Substitutions in a nanobody against an RNA 2',3'-cyclic phosphodiesterase

The nanobody covered a surface of the Streptomycetaceae RNA 2',3'-cyclic phosphodiesterase made of several strands and their adjoining loops. Arginines dominated this surface, interspersed with aromatic, small polar and a few acidic residues.

Target sequence: MRLFAAVLPPPAATVELAAAVAPLHALPGADQLTWTGRAGWHFTLAFYGEVEPETLPELYTRLGRAAHRNGAFQLRLKGGGTFSNRVLWAGASGGLPPMRRLAESAAAAGRRAGVSMEQHRVYTPHLTIARNRTDIDLAPYAAALATFEGQAWRAGELSLVRSNPPQPGVPGARPRYDTLTSWPLGE

Starting nanobody: QVQLQESGGGLVQPGGSLRLSCTASESILSFDAMGWYRQISGKERELVARIFIVTGRTDYSDSVKGRFTITRDNTKNTVYLQMNSLKRGDTAVYYCNAERDNDGLFSDIWGQGTQVTVSS

A model of the two together, with the target as the first chain:
């Protein structure tokens, strides 16, 4: 299974983001982007890739420990950005230091469970809202999100999510995400 | 674990040419972009050339534009850097890079590097 650890924004936060994202669909080229559905919005903490069934029990155990050793924190959705003109994302503010520590703990849990993990860049919390496989410039899209700021919410759970990539050869196919398990963060 | 294997480095005289190759252990269609970075001694690693895998669009640093050409062969899972009109200032370790977004985590995969030396 293709797995990652995440923090999931609550419905109230996704309502605010949906309202901020809706006008972006009127920008030139919007219909050529692959938009992440609201139900798939997440902040990835660690990416495990393909995980064998025999590794799952150890990964579950270590993620549960990682969750209990990290306290809950406050987040809000804020602003927007791009990655290499390929990913349009919404940003976060608030408890970024504890969020980074939780991401480090989730990555360590994967390594200690024996997951072969890719090297990632310095952790930058972001919520992917669209992917660009064209030459359309994402800069206007990110600029339209620059003043967006949502209400604060409590990040109180660590979730393990299954990623189901878009079906090959199906036009308009989107990735699908299934939450397998969530653990409460410590207090 | 994805691997990138570089080849084609070496010693060349100013004005000469080299062609670097980078072969991925999986389909390059799984990446968002592939490219070449270089590290000149005493400096930070810098972008040389990049190709966006889906669109074929290319980016070049100003210092190599017009002299270097990045290309790909999807059937061989290989990206090439043709380096022409080489200058002494092009002496560096050249690293292949592949980048992708893994469900909201930005990842880089790096090769081990190949030395290019431009010298009389």
């Amino acid at each position: 299974m293709r797995l990652f650890a995440a923090v999931l924004p609550p419905p109230a936060a996704t309502v605010e983001l949906a309202a901020a994202v809706a006008p972006l669909h009127a920008l030139p080229g919007a219909d050529q982007l692959t938009w992440t559905g609201r139900a798939g919005w997440h902040f990835t903490l660690a990416f495990y890739g393909e995980v064998e069934p025999e590794t799952l029990p150890e990964l579950y155990t270590r993620l549960g420990r990682a969750a209990h050793r990290n306290g809950a924190f406050q987040l809000r959705l804020k602003g927007g950005g791009t990655f290499s003109n390929r990913v349009l994302w919404a940003g976060a503010s608030g408890g970024l230091p504890p969020m980074r520590r939780l991401a480090e703990s989730a990555a360590a849990a994967g390594r200690r469970a024996g997951v072969s993990m890719e090297q990632h860049r310095v952790y930058t919390p972001h919520l992917t809202i669209a992917r660009n496989r064209t030459d359309i410039d994402l800069a206007p899209y990110a600029a339209a999100l620059a003043t967006f700021e949502g209400q604060a919410w409590r990040a109180g759970e660590l979730s393990l999510v299954r990623s189901n990539p878009p079906q090959p050869g199906v036009p308009g196919a989107r990735p699908r995400y299934d939450t397998l398990t969530s653990w409460p963060l410590g207090e | 674990q994805v691997q990138l294997q570089e080849s084609g480095g070496g010693l060349v005289q100013p004005g000469g040419s080299l062609r670097l190759s980078c072969t991925a252990s999986e389909s390059i269609l799984s990446f968002d972009a592939m490219g070449w970075y270089r590290q000149i001694s005493g400096k930070e690693r810098e972008l040389v050339a990049r190709i966006f895998i889906v669109t074929g669009r290319t980016d070049y640093s100003d210092s190599v534009k017009g002299r270097f050409t990045i290309t790909r062969d999807n059937t061989k899972n290989t990206v090439y850097l043709q380096m022409n009109s080489l200058k002494r200032g092009d002496t560096a370790v050249y690293y292949c890079n592949a980048e992708r977004d893994n469900d909201g985590l930005f990842s880089d995969i790096w090769g081990q590097g190949t030395q290019v030396t431009v010298s009389s």

Residues were numbered sequentially along each chain, not by an antibody scheme. All structures were modelled, and every change in binding reflects a computed assessment of the interface rather than a measurement. Each variant was made from, and compared with, the best design up to that point, called the incumbent. Substitutions always refer to the binder.

Variant 1. V54E changed a CDR2 valine that rested against target Arg133, and E99D shortened a CDR3 glutamate that bonded to target Ser84 and Arg121. Predicted binding was stronger, and the variant became the incumbent. Glu54 added a salt bridge to target Arg133, while Asp99 gave up target Ser84 but paired with both Arg86 and Arg121. Better charge pairing probably helped, although neither substitution was tested alone.

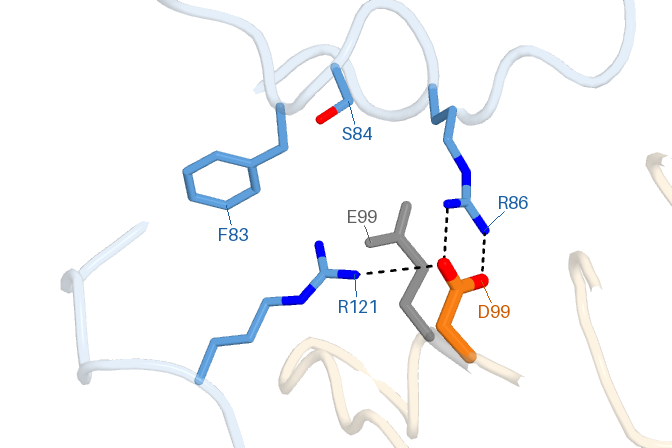
E99D among target Phe83, Ser84, Arg86 and Arg121, with the old side chain in gray, the new one in orange and target residues in blue. These views use one predicted model apiece and draw its polar contacts as dashes; the text goes by what most predictions agree on, which may be fewer bonds.

Variant 2. F106Y added a hydroxyl to a CDR3 ring that lay against target Phe83, Arg86, Val87 and Arg121. This variant outperformed the incumbent in silico and replaced it. Tyr106 lost the arginine contacts, including a main-chain hydrogen bond, but stayed on target Phe83 and Val87 and hydrogen-bonded to Ser84. Tyrosine plausibly suited a hydrophobic patch with a polar rim.

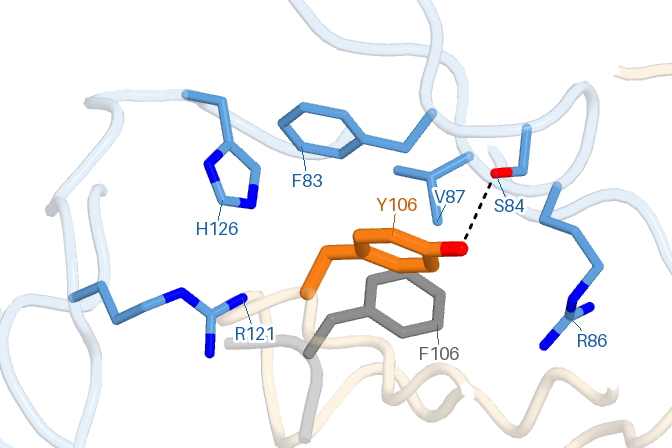
F106Y beside target Phe83, Ser84, Arg86, Val87, Arg121 and His126.

Variant 3. D32I replaced a CDR1 aspartate that formed a salt bridge with target Arg86. Computed binding went down, and the substitution was set aside. Ile32 touched the same arginine without offsetting its charge, and binder Arg50 now sat close to that like charge. In this background, nonpolar contact apparently did not repay the lost ion pair.

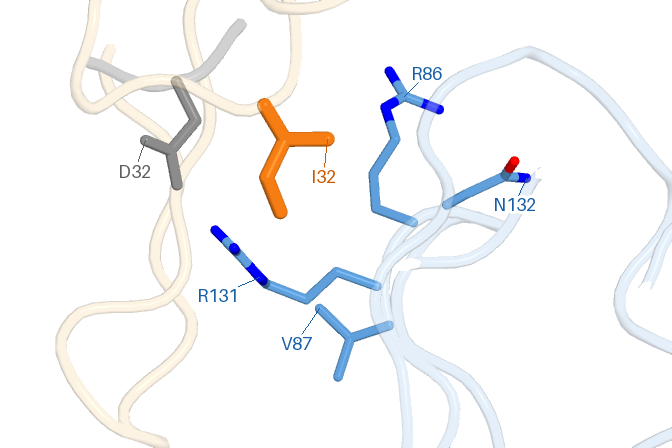
D32I near target Arg86, Val87, Arg131 and Asn132.

Variant 4. D32T removed the same salt bridge, while N102L and L105E altered CDR3. There, Asn102 touched target Phe47, and Leu105 nestled among target Thr44, Ala46, His120 and Tyr123. The combination was expected to reduce affinity greatly and was dropped. Thr32 lay against target Arg133, and Leu102 stayed on Phe47. Glu105 hydrogen-bonded to target His120 but approached the acidic Glu118. Repulsion and the missing salt bridge may both have contributed.

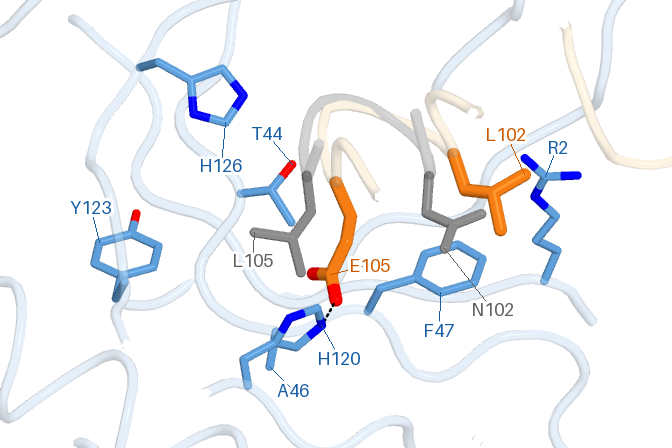
L105E and N102L with target Arg2, Thr44, Ala46, Phe47, His120, Tyr123 and His126.

Variant 5. F52I replaced a CDR2 ring lying on target Arg86 and Arg133. It came with G104E, at a glycine whose backbone bonded to target His126, and Y106P, at the tyrosine on target Phe83 and Val87. Predicted binding was far weaker, so the incumbent remained. No reliable placement of the binder emerged. Losing aromatic surface, crowding the glycine site or constraining CDR3 with proline could each have been responsible.

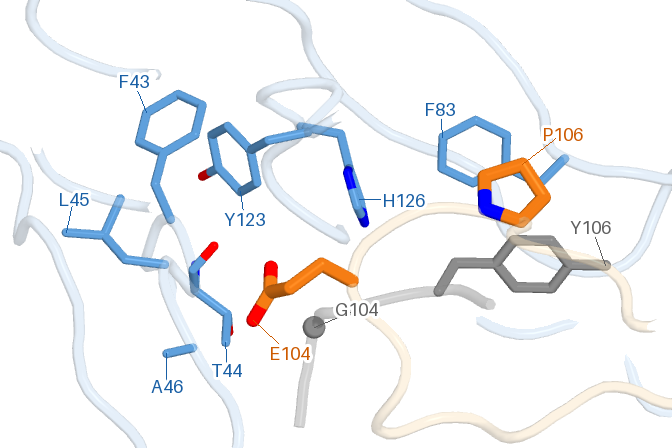
G104E and Y106P, laid onto the incumbent's pose, near target Thr44, Ala46, Phe83, Tyr123 and His126.

Variant 6. D59R reversed the charge of a CDR2 aspartate that touched the similarly charged target Asp135. The variant underperformed in silico and was not kept. Arg59 touched target Asp135 without forming a salt bridge, and binder Arg57 lost contact with target Thr134. Removing a repulsion would ordinarily help, and the contacts did not fully explain the decline.

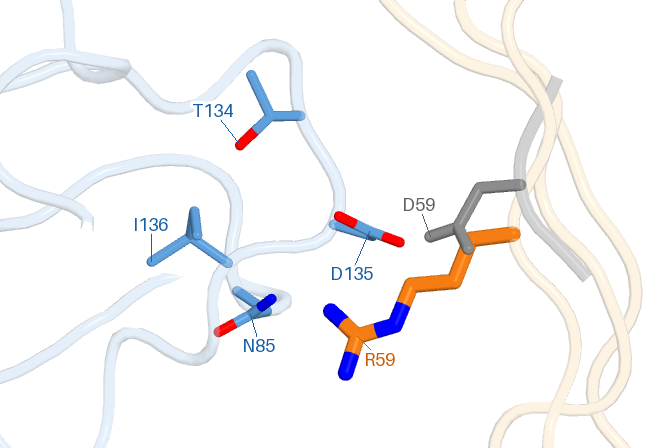
D59R beside target Asn85, Thr134, Asp135 and Ile136.

Variant 7. D103E, G104S and L105S altered consecutive CDR3 residues. Asp103 had paired with target Arg2, touched Phe4 and Phe47, and hydrogen-bonded to His42, Thr44 and Ser163. Binder Gly104 had bonded to target His126, and Leu105 had occupied the site beside target Tyr123. Computed binding fell sharply, and the variant was discarded. Its docking was too uncertain to assign contacts. This closely fitted segment may have tolerated changes of shape poorly, even with its charge preserved.

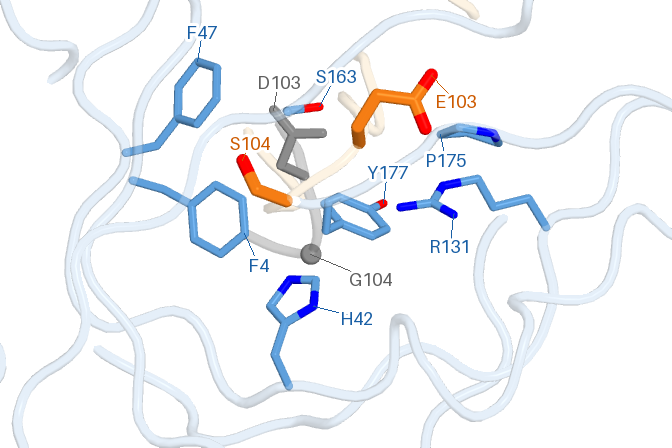
D103E and G104S among target Phe4, His42, Phe47, Arg131, Ser163, Pro175 and Tyr177.

Variant 8. D101S replaced a CDR3 aspartate that touched target Val87 and formed a salt bridge with Arg131. This was expected to reduce affinity, and the aspartate was retained. Ser101 only grazed target Arg131, suggesting that the site needed the carboxylate's charge, its reach or both.

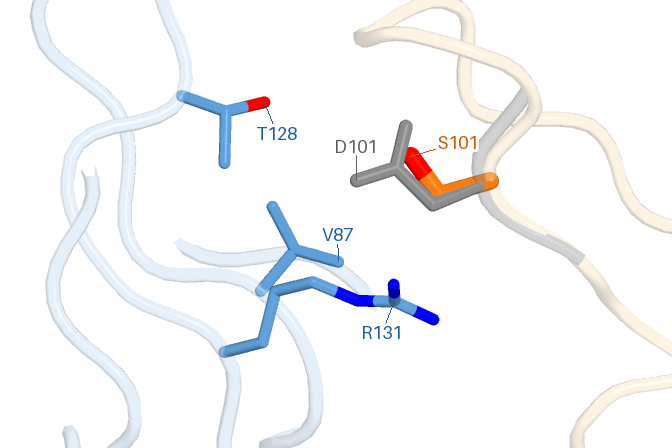
D101S with target Val87, Thr128 and Arg131.

Variant 9. R57E reversed a CDR2 arginine that touched target Thr134 and bonded to the backbone of Arg133. D108N neutralized a CDR3 aspartate in marginal contact with target Ser84. Predicted binding was weaker, and neither was carried forward. Asn108 hydrogen-bonded to target Ser84, but Glu57 found no stable partner, and binder Asp32 lost its salt bridge to target Arg86. These losses probably outweighed the gain.

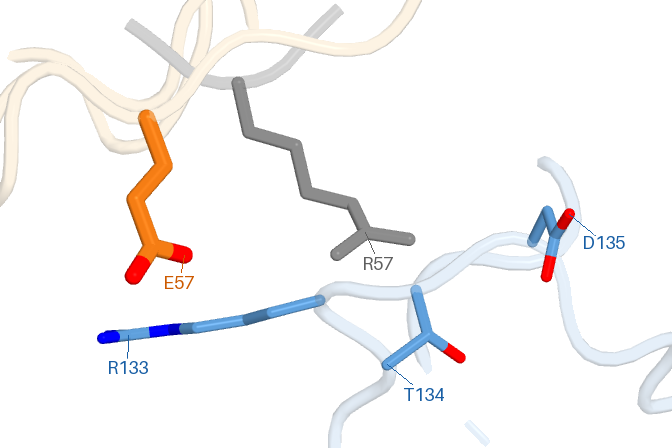
R57E near target Arg133, Thr134 and Asp135.

Variant 10. F52R, D101E and D103S changed the ring on target Arg86 and Arg133 and the aspartates paired with target Arg131 and Arg2, respectively. The variant underperformed by a wide margin in silico and was rejected. Arg52 bonded to the target backbone at Asn85 and Thr134, and Glu101 kept its salt bridge. Ser103 preserved the hydrogen bonds but lost the pairing with target Arg2. That loss and the extra positive charge beside target Arg86 were plausible but inseparable causes.

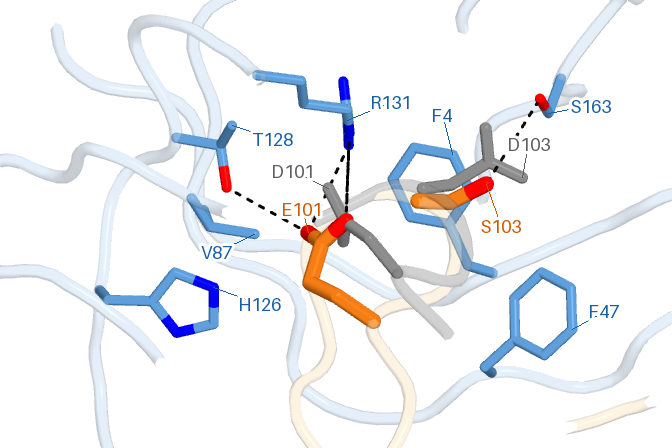
D103S and D101E with target Phe4, Phe47, Val87, His126, Thr128, Arg131 and Ser163.

Variant 11. D32I and D59R, at the aspartates facing target Arg86 and Asp135, were combined with L105Y, at the leucine among target Thr44, Ala46, His120 and Tyr123. Computed binding went up, and all three passed into the new incumbent. Ile32 lay on target Arg86, and Tyr105 on target Phe47. Arg59 now formed a salt bridge with target Asp135 and bonded to its backbone, while binder Arg50 also paired with that aspartate. Binder Tyr106 lost its bond to target Ser84. Because D32I and D59R had each underperformed alone, the gain may have come from L105Y or from a joint adjustment of the interface.

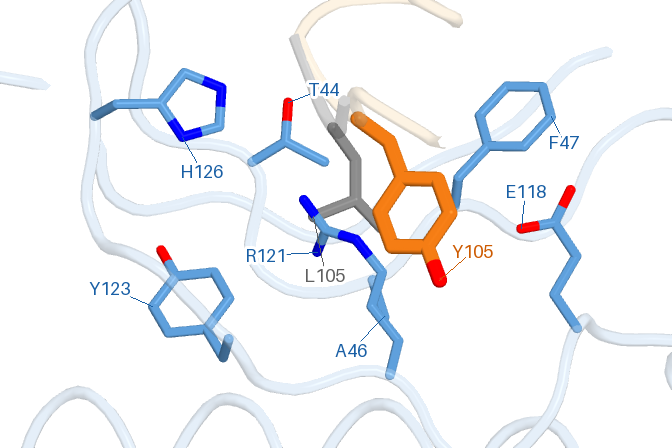
L105Y among target Thr44, Ala46, Phe47, Glu118, Arg121, Tyr123 and His126.

Variant 12. Y105E put an acid in place of the ring resting on target Phe47. Predicted binding weakened, and the tyrosine stayed. Glu105 touched target Phe47 and His120 but, as in variant 4, lay close to Glu118. The recurrence pointed to charge repulsion.

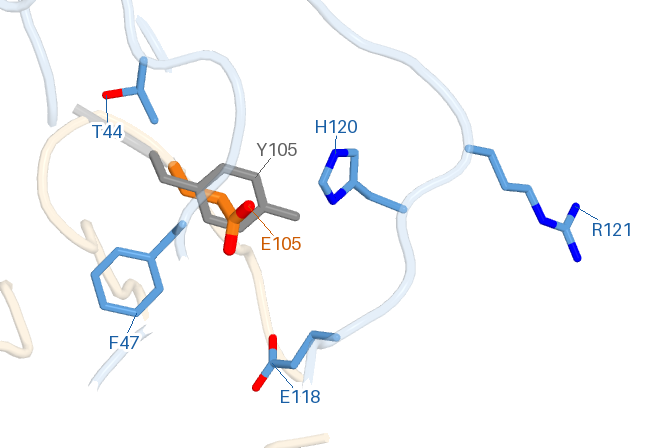
Y105E with target Thr44, Phe47, Glu118, His120 and Arg121.

Variant 13. Y105F removed the hydroxyl from the same ring on target Phe47. Computed binding was essentially unchanged, and the incumbent stood. Phe105 kept that contact and also touched target Glu118, Gln119 and His120. The hydroxyl appeared dispensable, and the broader contact brought no evident benefit.

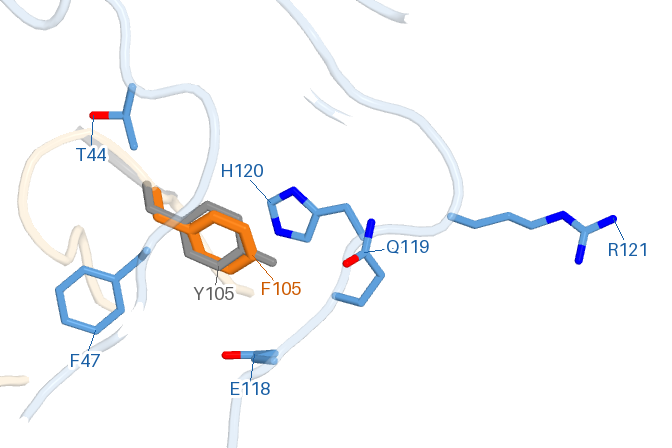
Y105F beside target Thr44, Phe47, Glu118, Gln119, His120 and Arg121.

Variant 14. E54I and D101Y replaced the acids paired with target Arg133 and Arg131, and R57K changed the arginine touching target Thr134. Together they were expected to reduce affinity substantially, and none was adopted. Ile54 scarcely reached target Arg133, whereas Lys57 stayed on Thr134. Tyr101 kept the aspartate's contacts with target Val87, Thr128 and Arg131, but not its charge pairing. The lost salt bridges were the likeliest cause, consistent with D101S.

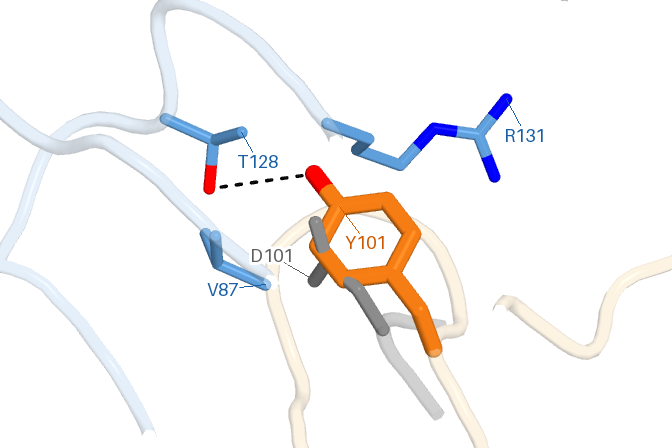
D101Y with target Val87, Thr128 and Arg131.

Variant 15. Y105R introduced a positive charge where the tyrosine met target Phe47. The variant performed comparably in silico and did not displace the incumbent. Arg105 lay against target Phe47 and His120, with no salt bridge to Glu118. An aromatic ring was apparently unnecessary here, perhaps because arginine also offered a long, partly flat packing surface.

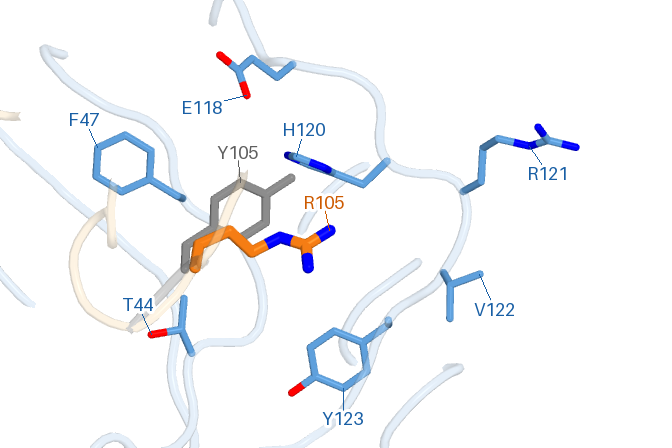
Y105R near target Thr44, Phe47, Glu118, His120, Arg121 and Tyr123.

Variant 16. R100Y, N102K and D103R altered CDR3 residues that had respectively paired with target Glu118, hydrogen-bonded to target Arg2, and formed a salt bridge with that arginine within the pocket by Phe4 and Tyr177. Predicted binding was much weaker, and the incumbent was kept. The binder had no well-defined position on the target. Placing positive charges near target Arg2 while removing the partner of Glu118 probably spoiled the charge complementarity.

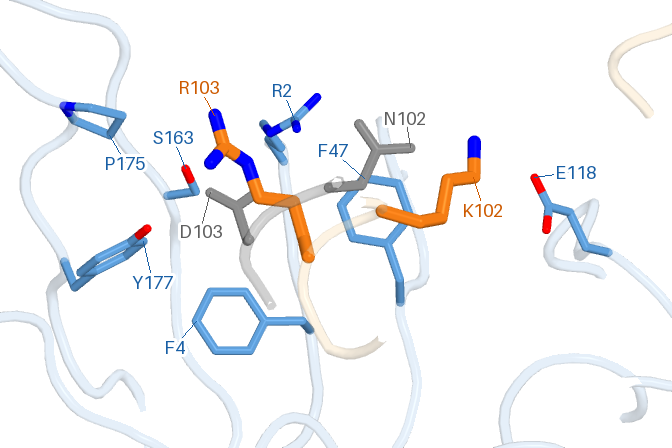
D103R and N102K, laid onto the incumbent's pose, near target Arg2, Phe4, Phe47, Glu118, Ser163 and Tyr177.

Variant 17. R50Y and R59Y replaced the CDR2 arginines paired with target Asp135, and D99Y replaced the aspartate paired with target Arg86. Computed binding dropped steeply, and the variant was not retained. No trustworthy complex was obtained. Bulky neutral rings presumably could not stand in for these ion pairs, although the individual effects were unresolved.

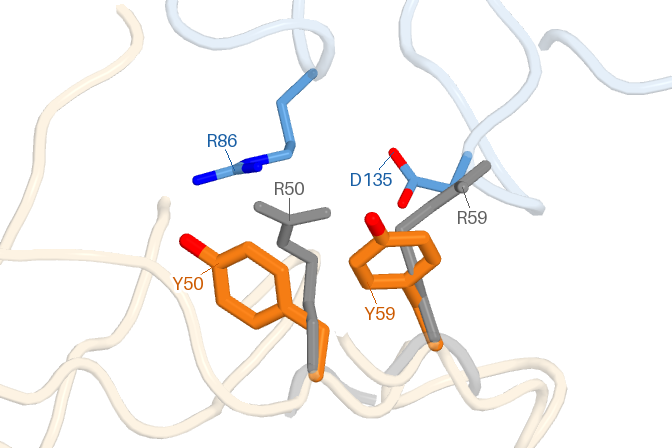
R50Y and R59Y, laid onto the incumbent's pose, beside target Arg86 and Asp135.

The best design overall was variant 11, which carried D32I, V54E, D59R, E99D, L105Y and F106Y. It far outperformed the starting nanobody in silico, and its interface was modelled with confidence.

Final nanobody: QVQLQESGGGLVQPGGSLRLSCTASESILSFIAMGWYRQISGKERELVARIFIETGRTRYSDSVKGRFTITRDNTKNTVYLQMNSLKRGDTAVYYCNADRDNDGYYSDIWGQGTQVTVSS

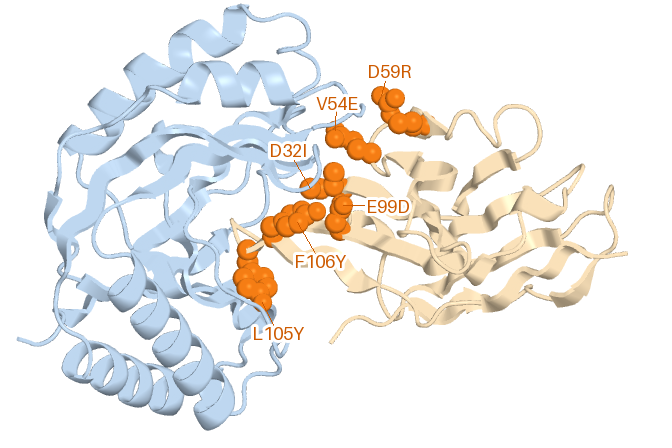
The final complex, with the target in pale blue, the binder in pale orange and side chains differing from the start as orange spheres.

Overall, the predictions favored acids facing the target's arginines: binder Asp103 against Arg2, Asp101 against Arg131, Asp99 against Arg86 and Glu54 against Arg133. Of these, only position 101 was changed alone. Basic residues served the target's acidic edges, with binder Arg100 at Glu118 and binder Arg50 and Arg59 at Asp135. Binder Arg59 and Ile32 were favored only in combination with each other and Tyr105.

For packing, the predictions favored tyrosine over phenylalanine at binder position 106, against target Phe83 and Val87, and retained binder Phe52 across target Arg86 and the stretch from Asn132 to Asp135. Binder position 105 accepted tyrosine, phenylalanine or arginine against target Phe47. They argued against an acid at that position, against neutralizing binder Asp101, and against removing several ion pairs together. They also favored leaving binder Asp103 and Gly104 intact, since every variant that altered either, always alongside other substitutions, had far weaker predicted binding.